# A nanobody against a HigB family toxin

The target, a bacterial HigB family toxin from a type II toxin-antitoxin system, poses a problem of mixed chemistry. Its site places a helix bearing charged side chains beside strands rich in nonpolar ones, and a single nanobody (VHH) surface has to meet both. All structures and binding outcomes here are computational estimates, and none has been measured.

Target sequence: MKHSTTSRFWKCYDSLPVEIRTLADKNYDLLKSDSRHPSLHFKKVGKVWSVRIGIHHRAIAIEVDDGFLWMWIGLHSEYDKLIA

Starting nanobody: EVQLVESGGGLVQPGGSLTLSCAASGSTGFIPEMAWYRQAPGKKRELVAGILLIGFPIYMDSVKGRFTISRDNAKNSVYLQMNSLRAEDTAVYYCAAEYLERGNRVSTYWGQGTLVTVSS

Backbone model:
Amino acid sequence: MKHSTTSRFWKCYDSLPVEIRTLADKNYDLLKSDSRHPSLHFKKVGKVWSVRIGIHHRAIAIEVDDGFLWMWIGLHSEYDKLIA
Amino acid sequence: EVQLVESGGGLVQPGGSLTLSCAASGSTGFIPEMAWYRQAPGKKRELVAGILLIGFPIYMDSVKGRFTISRDNAKNSVYLQMNSLRAEDTAVYYCAAEYLERGNRVSTYWGQGTLVTVSS
């Protein structure tokens, strides 16, 4: 299972508070080792896959040939607008 | 070889409108994001708007409500409808496409730029 990231993902990531970036890094490591871990809430929502980054943040990926391409990370409130 | 061909730039009066277009050709992969950037003289190149393969648009704050990005995945094309143009929108506008290559490598390709001038 491969995980790739876009330039957009990193631009979004760089705009986050340091504590959220740290949690995102931890959850990414967890995702690579145990994608079914309950704290991740890794699931398909419509056309995308999402993962939880603490209470207030989410990240979004699309499924590709041999894994996932992470395209966006940000506030849950913005995520709700994007998936609606 | 991937080529991006931009069109639609020009001279327009304040309050006017322009539509920029960009078509990507030579691609064998898919394009997770297409975007428009701009660069005014003496300034950094900045994102104006991006749009993800799944249709999610992203705008810089100063253009929200005035600019609309869209894409046609069948034509590998991206469009920027620019309304209520202001002098500060004057810049060279660049199309960018981010490709997912073989082996899940991500590569960004750029167009040559199209000049938009907003002046009386």

Numbering runs sequentially along each chain and follows no antibody scheme. Each variant is made from the best design so far and compared with it.

## The helix face and its surroundings

The first variant is E33G+F56Y+I58L. In the starting binder, E33 of CDR1 forms a salt bridge with target R8, while in CDR2, I58 rests against the same arginine and F56 against target L82 and I83. Predicted binding is greatly reduced, and the model cannot place the binder reliably. Loss of the salt bridge is a plausible cause, but the three changes cannot be separated here.

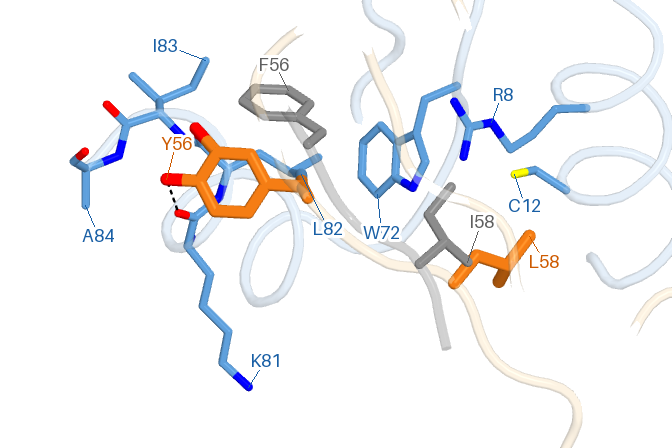
Binder changes F56Y and I58L near target R8, W72, L82 and I83, with old side chains in gray, new ones in orange and target residues in blue. These views use one predicted model apiece and draw its polar contacts as dashes; the description keeps to bonds found in a majority of the models.

V106S changes a CDR3 valine that only grazes target T5 and L69. Predicted binding is essentially unchanged, so the starting design stays. The serine brushes target S7. Elsewhere, binder P32 meets target T6 and binder Y37 hydrogen-bonds to target K11, while binder L100 leaves target V64. These gains and losses may roughly cancel.

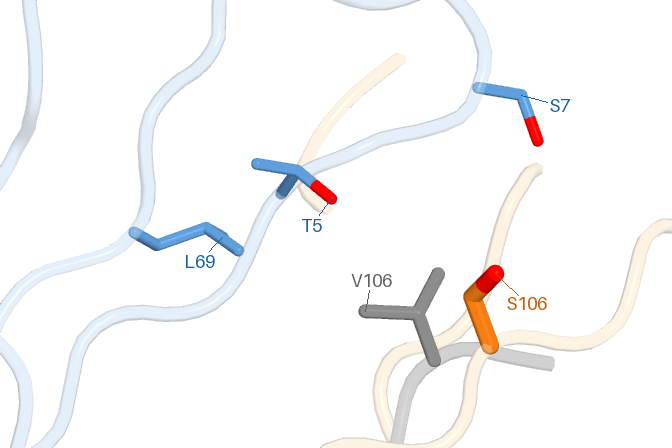
Binder change V106S with target T5, S7 and L69.

I58D puts an aspartate in place of the isoleucine lying against target R8. The change is expected to enhance affinity and is carried forward. D58 still lies against R8, binder L47 now reaches target K11, and binder F56 gains contact with target W72 and a backbone hydrogen bond to R8. No salt bridge from D58 appears in this structure, but a negative charge probably suits the basic helix better than a hydrocarbon does.

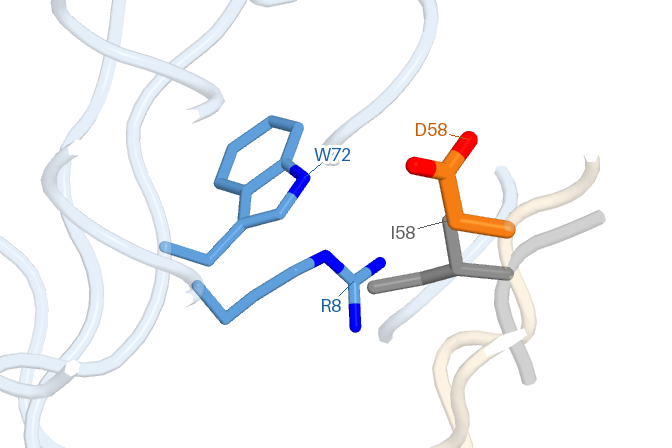
Binder change I58D with target R8 and W72.

F30N+G50R+L52Y alters both CDR1 and CDR2. Binder F30 covers target I62 and V64, G50 sits just within reach of target R8, and L52 contacts target R8 and M71. By the model, this variant is far less likely to bind, and no dependable complex emerges. Lost nonpolar contact, a positive charge beside R8 and crowding by the tyrosine could each contribute.

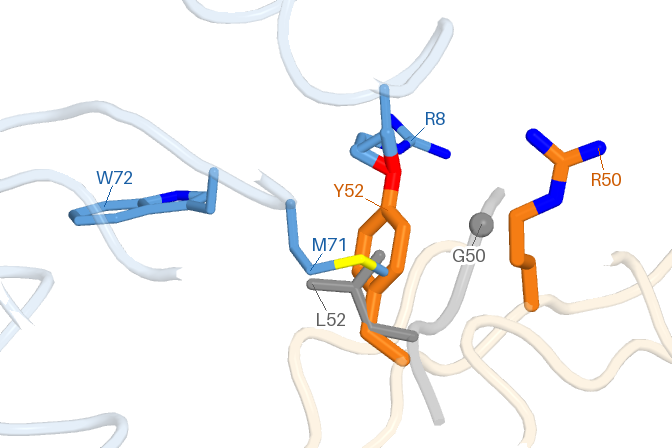
Binder changes L52Y and G50R with target R8, M71 and W72.

E33R reverses the charge of the binder glutamate that pairs with target R8. It is predicted to weaken binding severely, leaving the binder without a well-defined position. The likely reason is that an attraction between opposite charges becomes a repulsion between arginines.

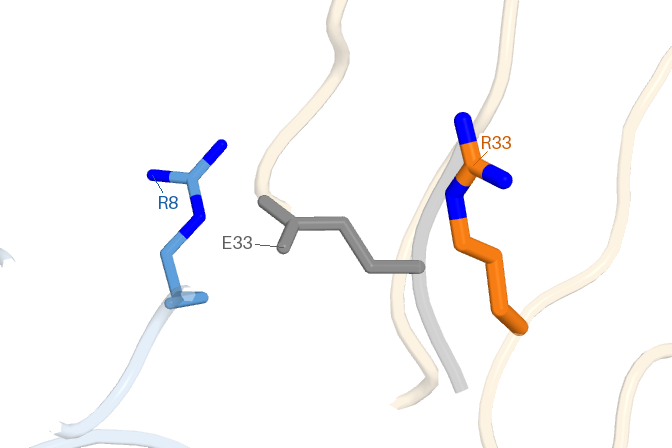
Binder change E33R with target R8.

D58T replaces the binder aspartate beside target R8 with a small, neutral, polar residue. The variant is inferior by the score. Threonine keeps the R8 contact, and binder N104 gains a backbone hydrogen bond to target S4, but binder F56 loses touch with target I60. The result suggests that polarity alone cannot stand in for the negative charge.

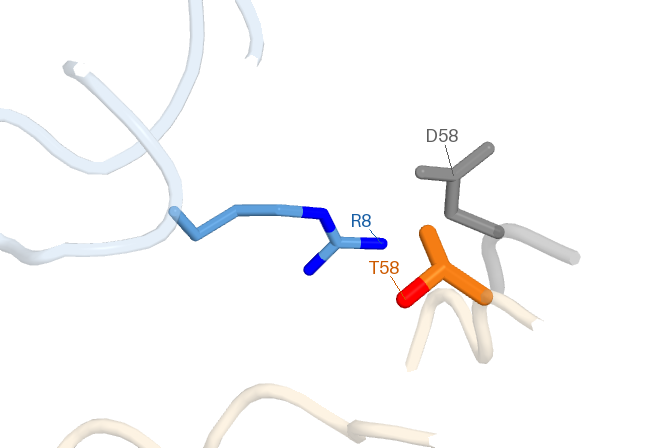
Binder change D58T with target R8.

## The strands and the nonpolar patch

In CDR3, N104R lengthens a residue that touches target S4 and hydrogen-bonds to it. Predicted binding stays about the same, and the change is not kept. The arginine gives up S4 for a salt bridge with target D66, in a loop, apparently trading one polar interaction for another of similar worth.

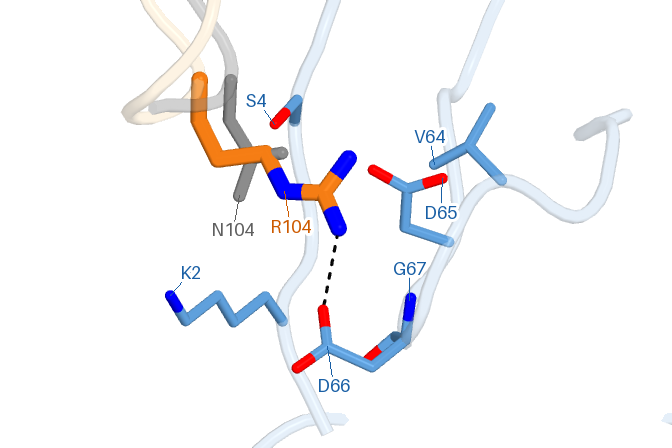
Binder change N104R with target K2, S4 and D66.

F56M exchanges a binder ring for a flexible, sulfur-containing chain. The phenylalanine lies against target I60, W72 and L82 and has a backbone hydrogen bond to target R8. The model finds this variant about as likely to bind, so F56 stays. Methionine preserves all of these contacts except I60, which suggests that a large nonpolar side chain can serve here without being aromatic.

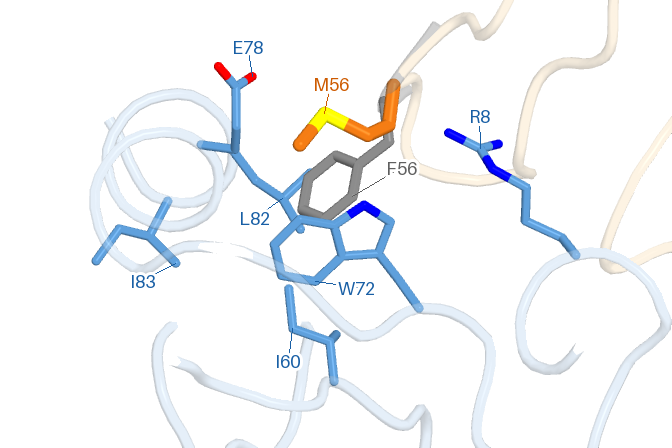
Binder change F56M with target R8, I60, W72 and L82.

With N104L, the binder asparagine at target S4 becomes a nonpolar residue of similar size. Predicted binding is improved, making this the best design so far. Leucine settles against target K2, H3, S4 and D66, and its backbone hydrogen-bonds to S4. Even polar residues offer carbon-rich surfaces, and leucine probably covers these better while the main chain supplies the hydrogen bond.

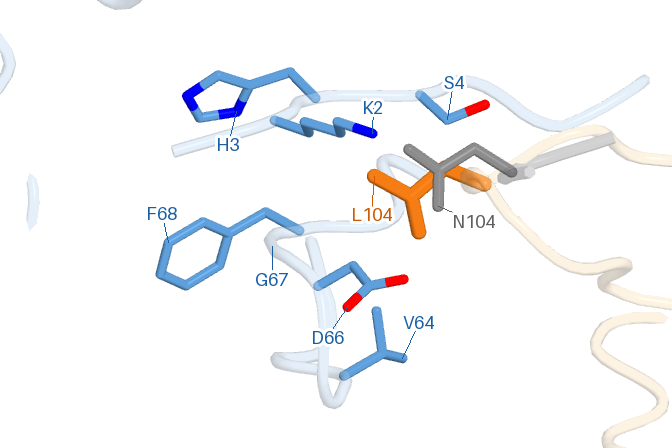
Binder change N104L with target K2, H3, S4 and D66.

L53I moves the branch point of a CDR2 side chain that makes only glancing contact with target I62. The variant is superior by the score, and the change is kept. Isoleucine lightly touches target M71, while binder F30 loses contact with target V64. These contacts do not explain the gain.

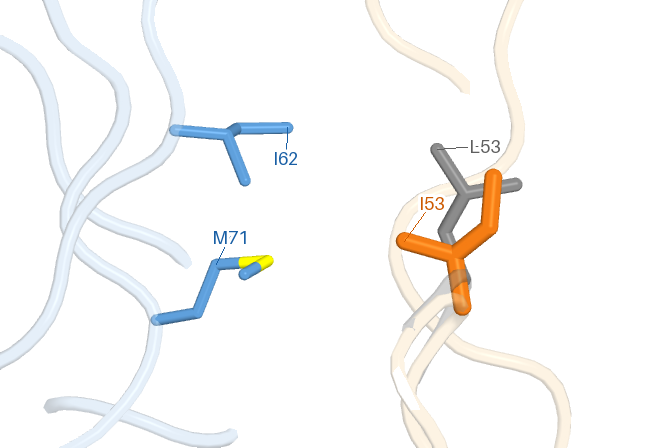
Binder change L53I with target I62 and M71.

## Across the helix and the neighbouring strands

D58Q substitutes a neutral amide for the binder aspartate, which in the best design so far forms a salt bridge with target K11. The change is expected to reduce affinity. Glutamine lies along target R8 and hydrogen-bonds to it, but the K11 bridge is gone. As with threonine, a neutral side chain seems a poorer partner for this basic helix.

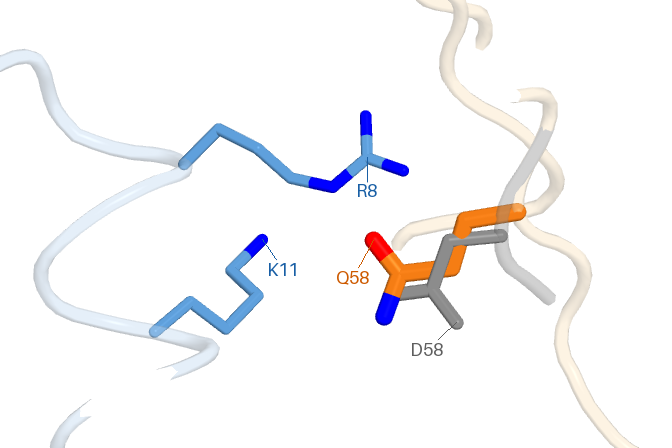
Binder change D58Q with target R8 and K11.

L52K places a lysine where the binder's leucine contacts target R8 and M71. Predicted binding is sharply reduced, and the model settles on no trustworthy arrangement of the two proteins. A positive charge here would probably be repelled by R8 and poorly hydrated against the methionine.

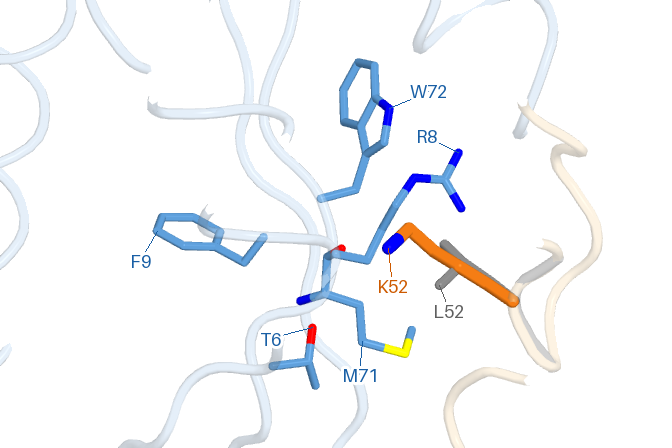
Binder change L52K, with the variant laid onto the earlier design's pose, near target T6, R8, M71 and W72.

L104N returns asparagine to the binder position where leucine spans target K2, H3, S4 and D66. By the model, the variant is less likely to bind. The backbone hydrogen bond to S4 survives, but the surrounding packing disappears, and binder L100 loses target L69. Since both residues make that hydrogen bond here, leucine's advantage probably lies in its side chain.

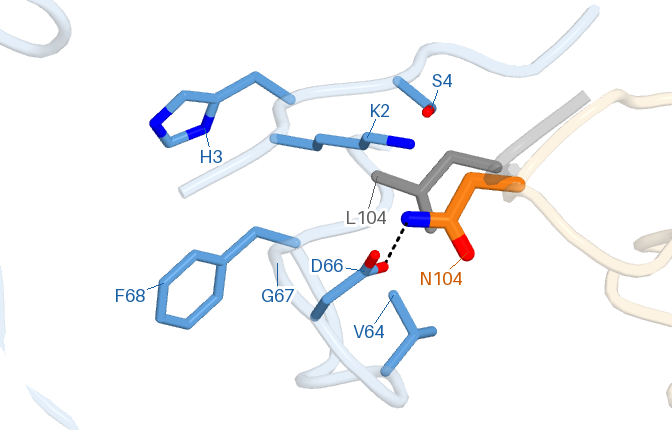
Binder change L104N with target K2, H3, S4 and D66.

L100G removes the CDR3 side chain that sits on target V64 and L69. The variant is far inferior by the score. Glycine only skims target T5 and L69, and the binder shifts: its I54, F56 and E98 lose their packing with target V48, W72 and T6, respectively. Such widespread losses suggest that L100 is a hydrophobic anchor that helps orient the whole nanobody.

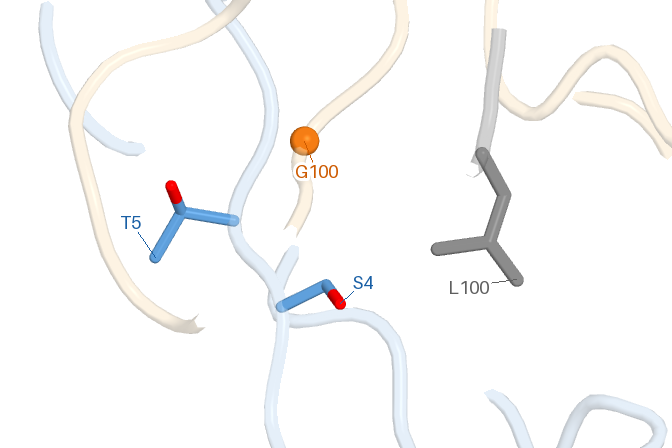
Binder change L100G, with the old binder laid onto the new pose, near target S4 and T5.

D58R swaps the binder aspartate paired with target K11 for an arginine. This is predicted to weaken binding greatly. The new side chain touches target R8, bringing like charges together, while the salt bridge and the contact between binder L47 and K11 are lost. Electrostatics would account for the order seen at this position, with the acid ahead of the neutral residues and the base furthest behind.

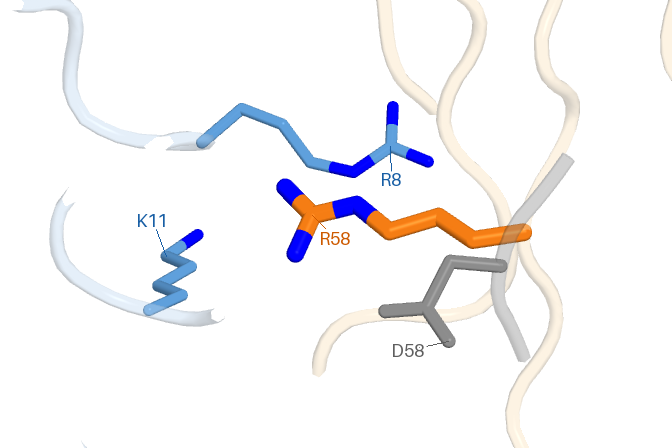
Binder change D58R with target R8 and K11.

## The surface under CDR1 and CDR2

P32R changes the CDR1 proline that rests on target L69. A large reduction in affinity is expected, and the model gives no reliable bound structure. Proline may both shape the loop and provide a compact nonpolar contact, roles that a long, charged arginine is unlikely to fill.

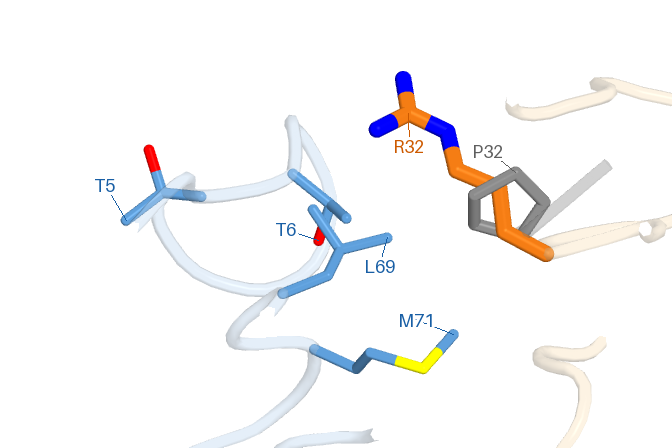
Binder change P32R with target T5, T6, L69 and M71.

F30V+F56Y+P57Q changes both loops. Beforehand, binder F30 contacts target I62, binder F56 meets target W72 and L82 with a backbone hydrogen bond to R8, and binder P57 grazes R8. The combination is predicted to strengthen binding and becomes the best design so far.

Y56 now lies against target R8, C12, W72 and L82, without that backbone bond. V30 scarcely reaches I62, and Q57 has no consistent partner. Binder D58 gains a salt bridge with R8, binder I53 closes onto target M71, and binder I54 moves from target V48 and M71 to I60, while binder L47 leaves target K11. CDR2 may be better seated overall, but no single change can take the credit. F56Y also appears in the first variant, a reminder that a combination's outcome says little about each member.

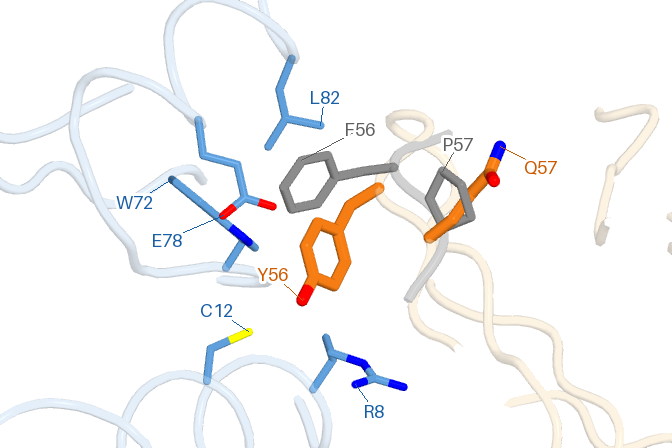
Binder changes F56Y and P57Q with target R8, C12, W72 and L82.

V30L enlarges the binder valine at the fringe of target I62. Predicted binding is about unchanged, so valine stays. Leucine makes fuller contact with I62, and binder I54 regains target M71, but extra packing at this position seems to add little.

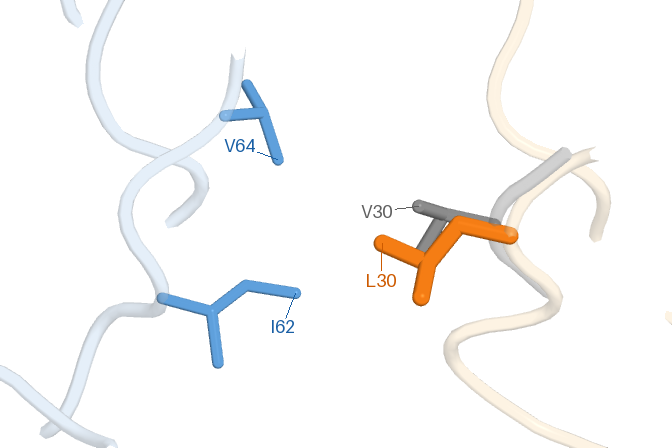
Binder change V30L with target I62 and V64.

## The whole interface

The best design overall carries F30V+L53I+F56Y+P57Q+I58D+N104L. By the model, it is far more likely to bind than the start, and its interface is predicted with confidence.

Final nanobody: EVQLVESGGGLVQPGGSLTLSCAASGSTGVIPEMAWYRQAPGKKRELVAGILIIGYQDYMDSVKGRFTISRDNAKNSVYLQMNSLRAEDTAVYYCAAEYLERGLRVSTYWGQGTLVTVSS

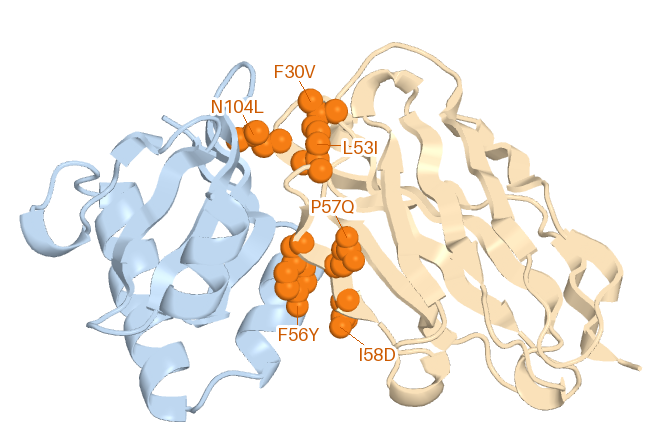
The whole final complex, with the target in pale blue, the binder in pale orange and side chains that differ from the start as orange spheres.

At the target's helix, the predictions favor acidic partners: binder E33 for target R8, and binder D58 for both R8 and K11. Binder E98 adds hydrogen bonds to target S7, although no variant tests it.

Around these charges they favor nonpolar packing, with binder P32 on target L69, L52 on target M71 and R8, L100 on target V64, and L104 along target K2 to S4. Isoleucine is preferred to leucine at binder position 53. Position 56 suits a bulky side chain against target W72 and L82, with some freedom in its identity, while the tested swaps of valine to leucine at 30 and valine to serine at 106 make little difference.

The predictions disfavor a neutral residue at binder position 58, asparagine in place of L104, and removal of the L100 side chain. Most consistently, they disfavor positive charge at binder positions 32, 33, 52 and 58, on or beside the surface that meets target R8.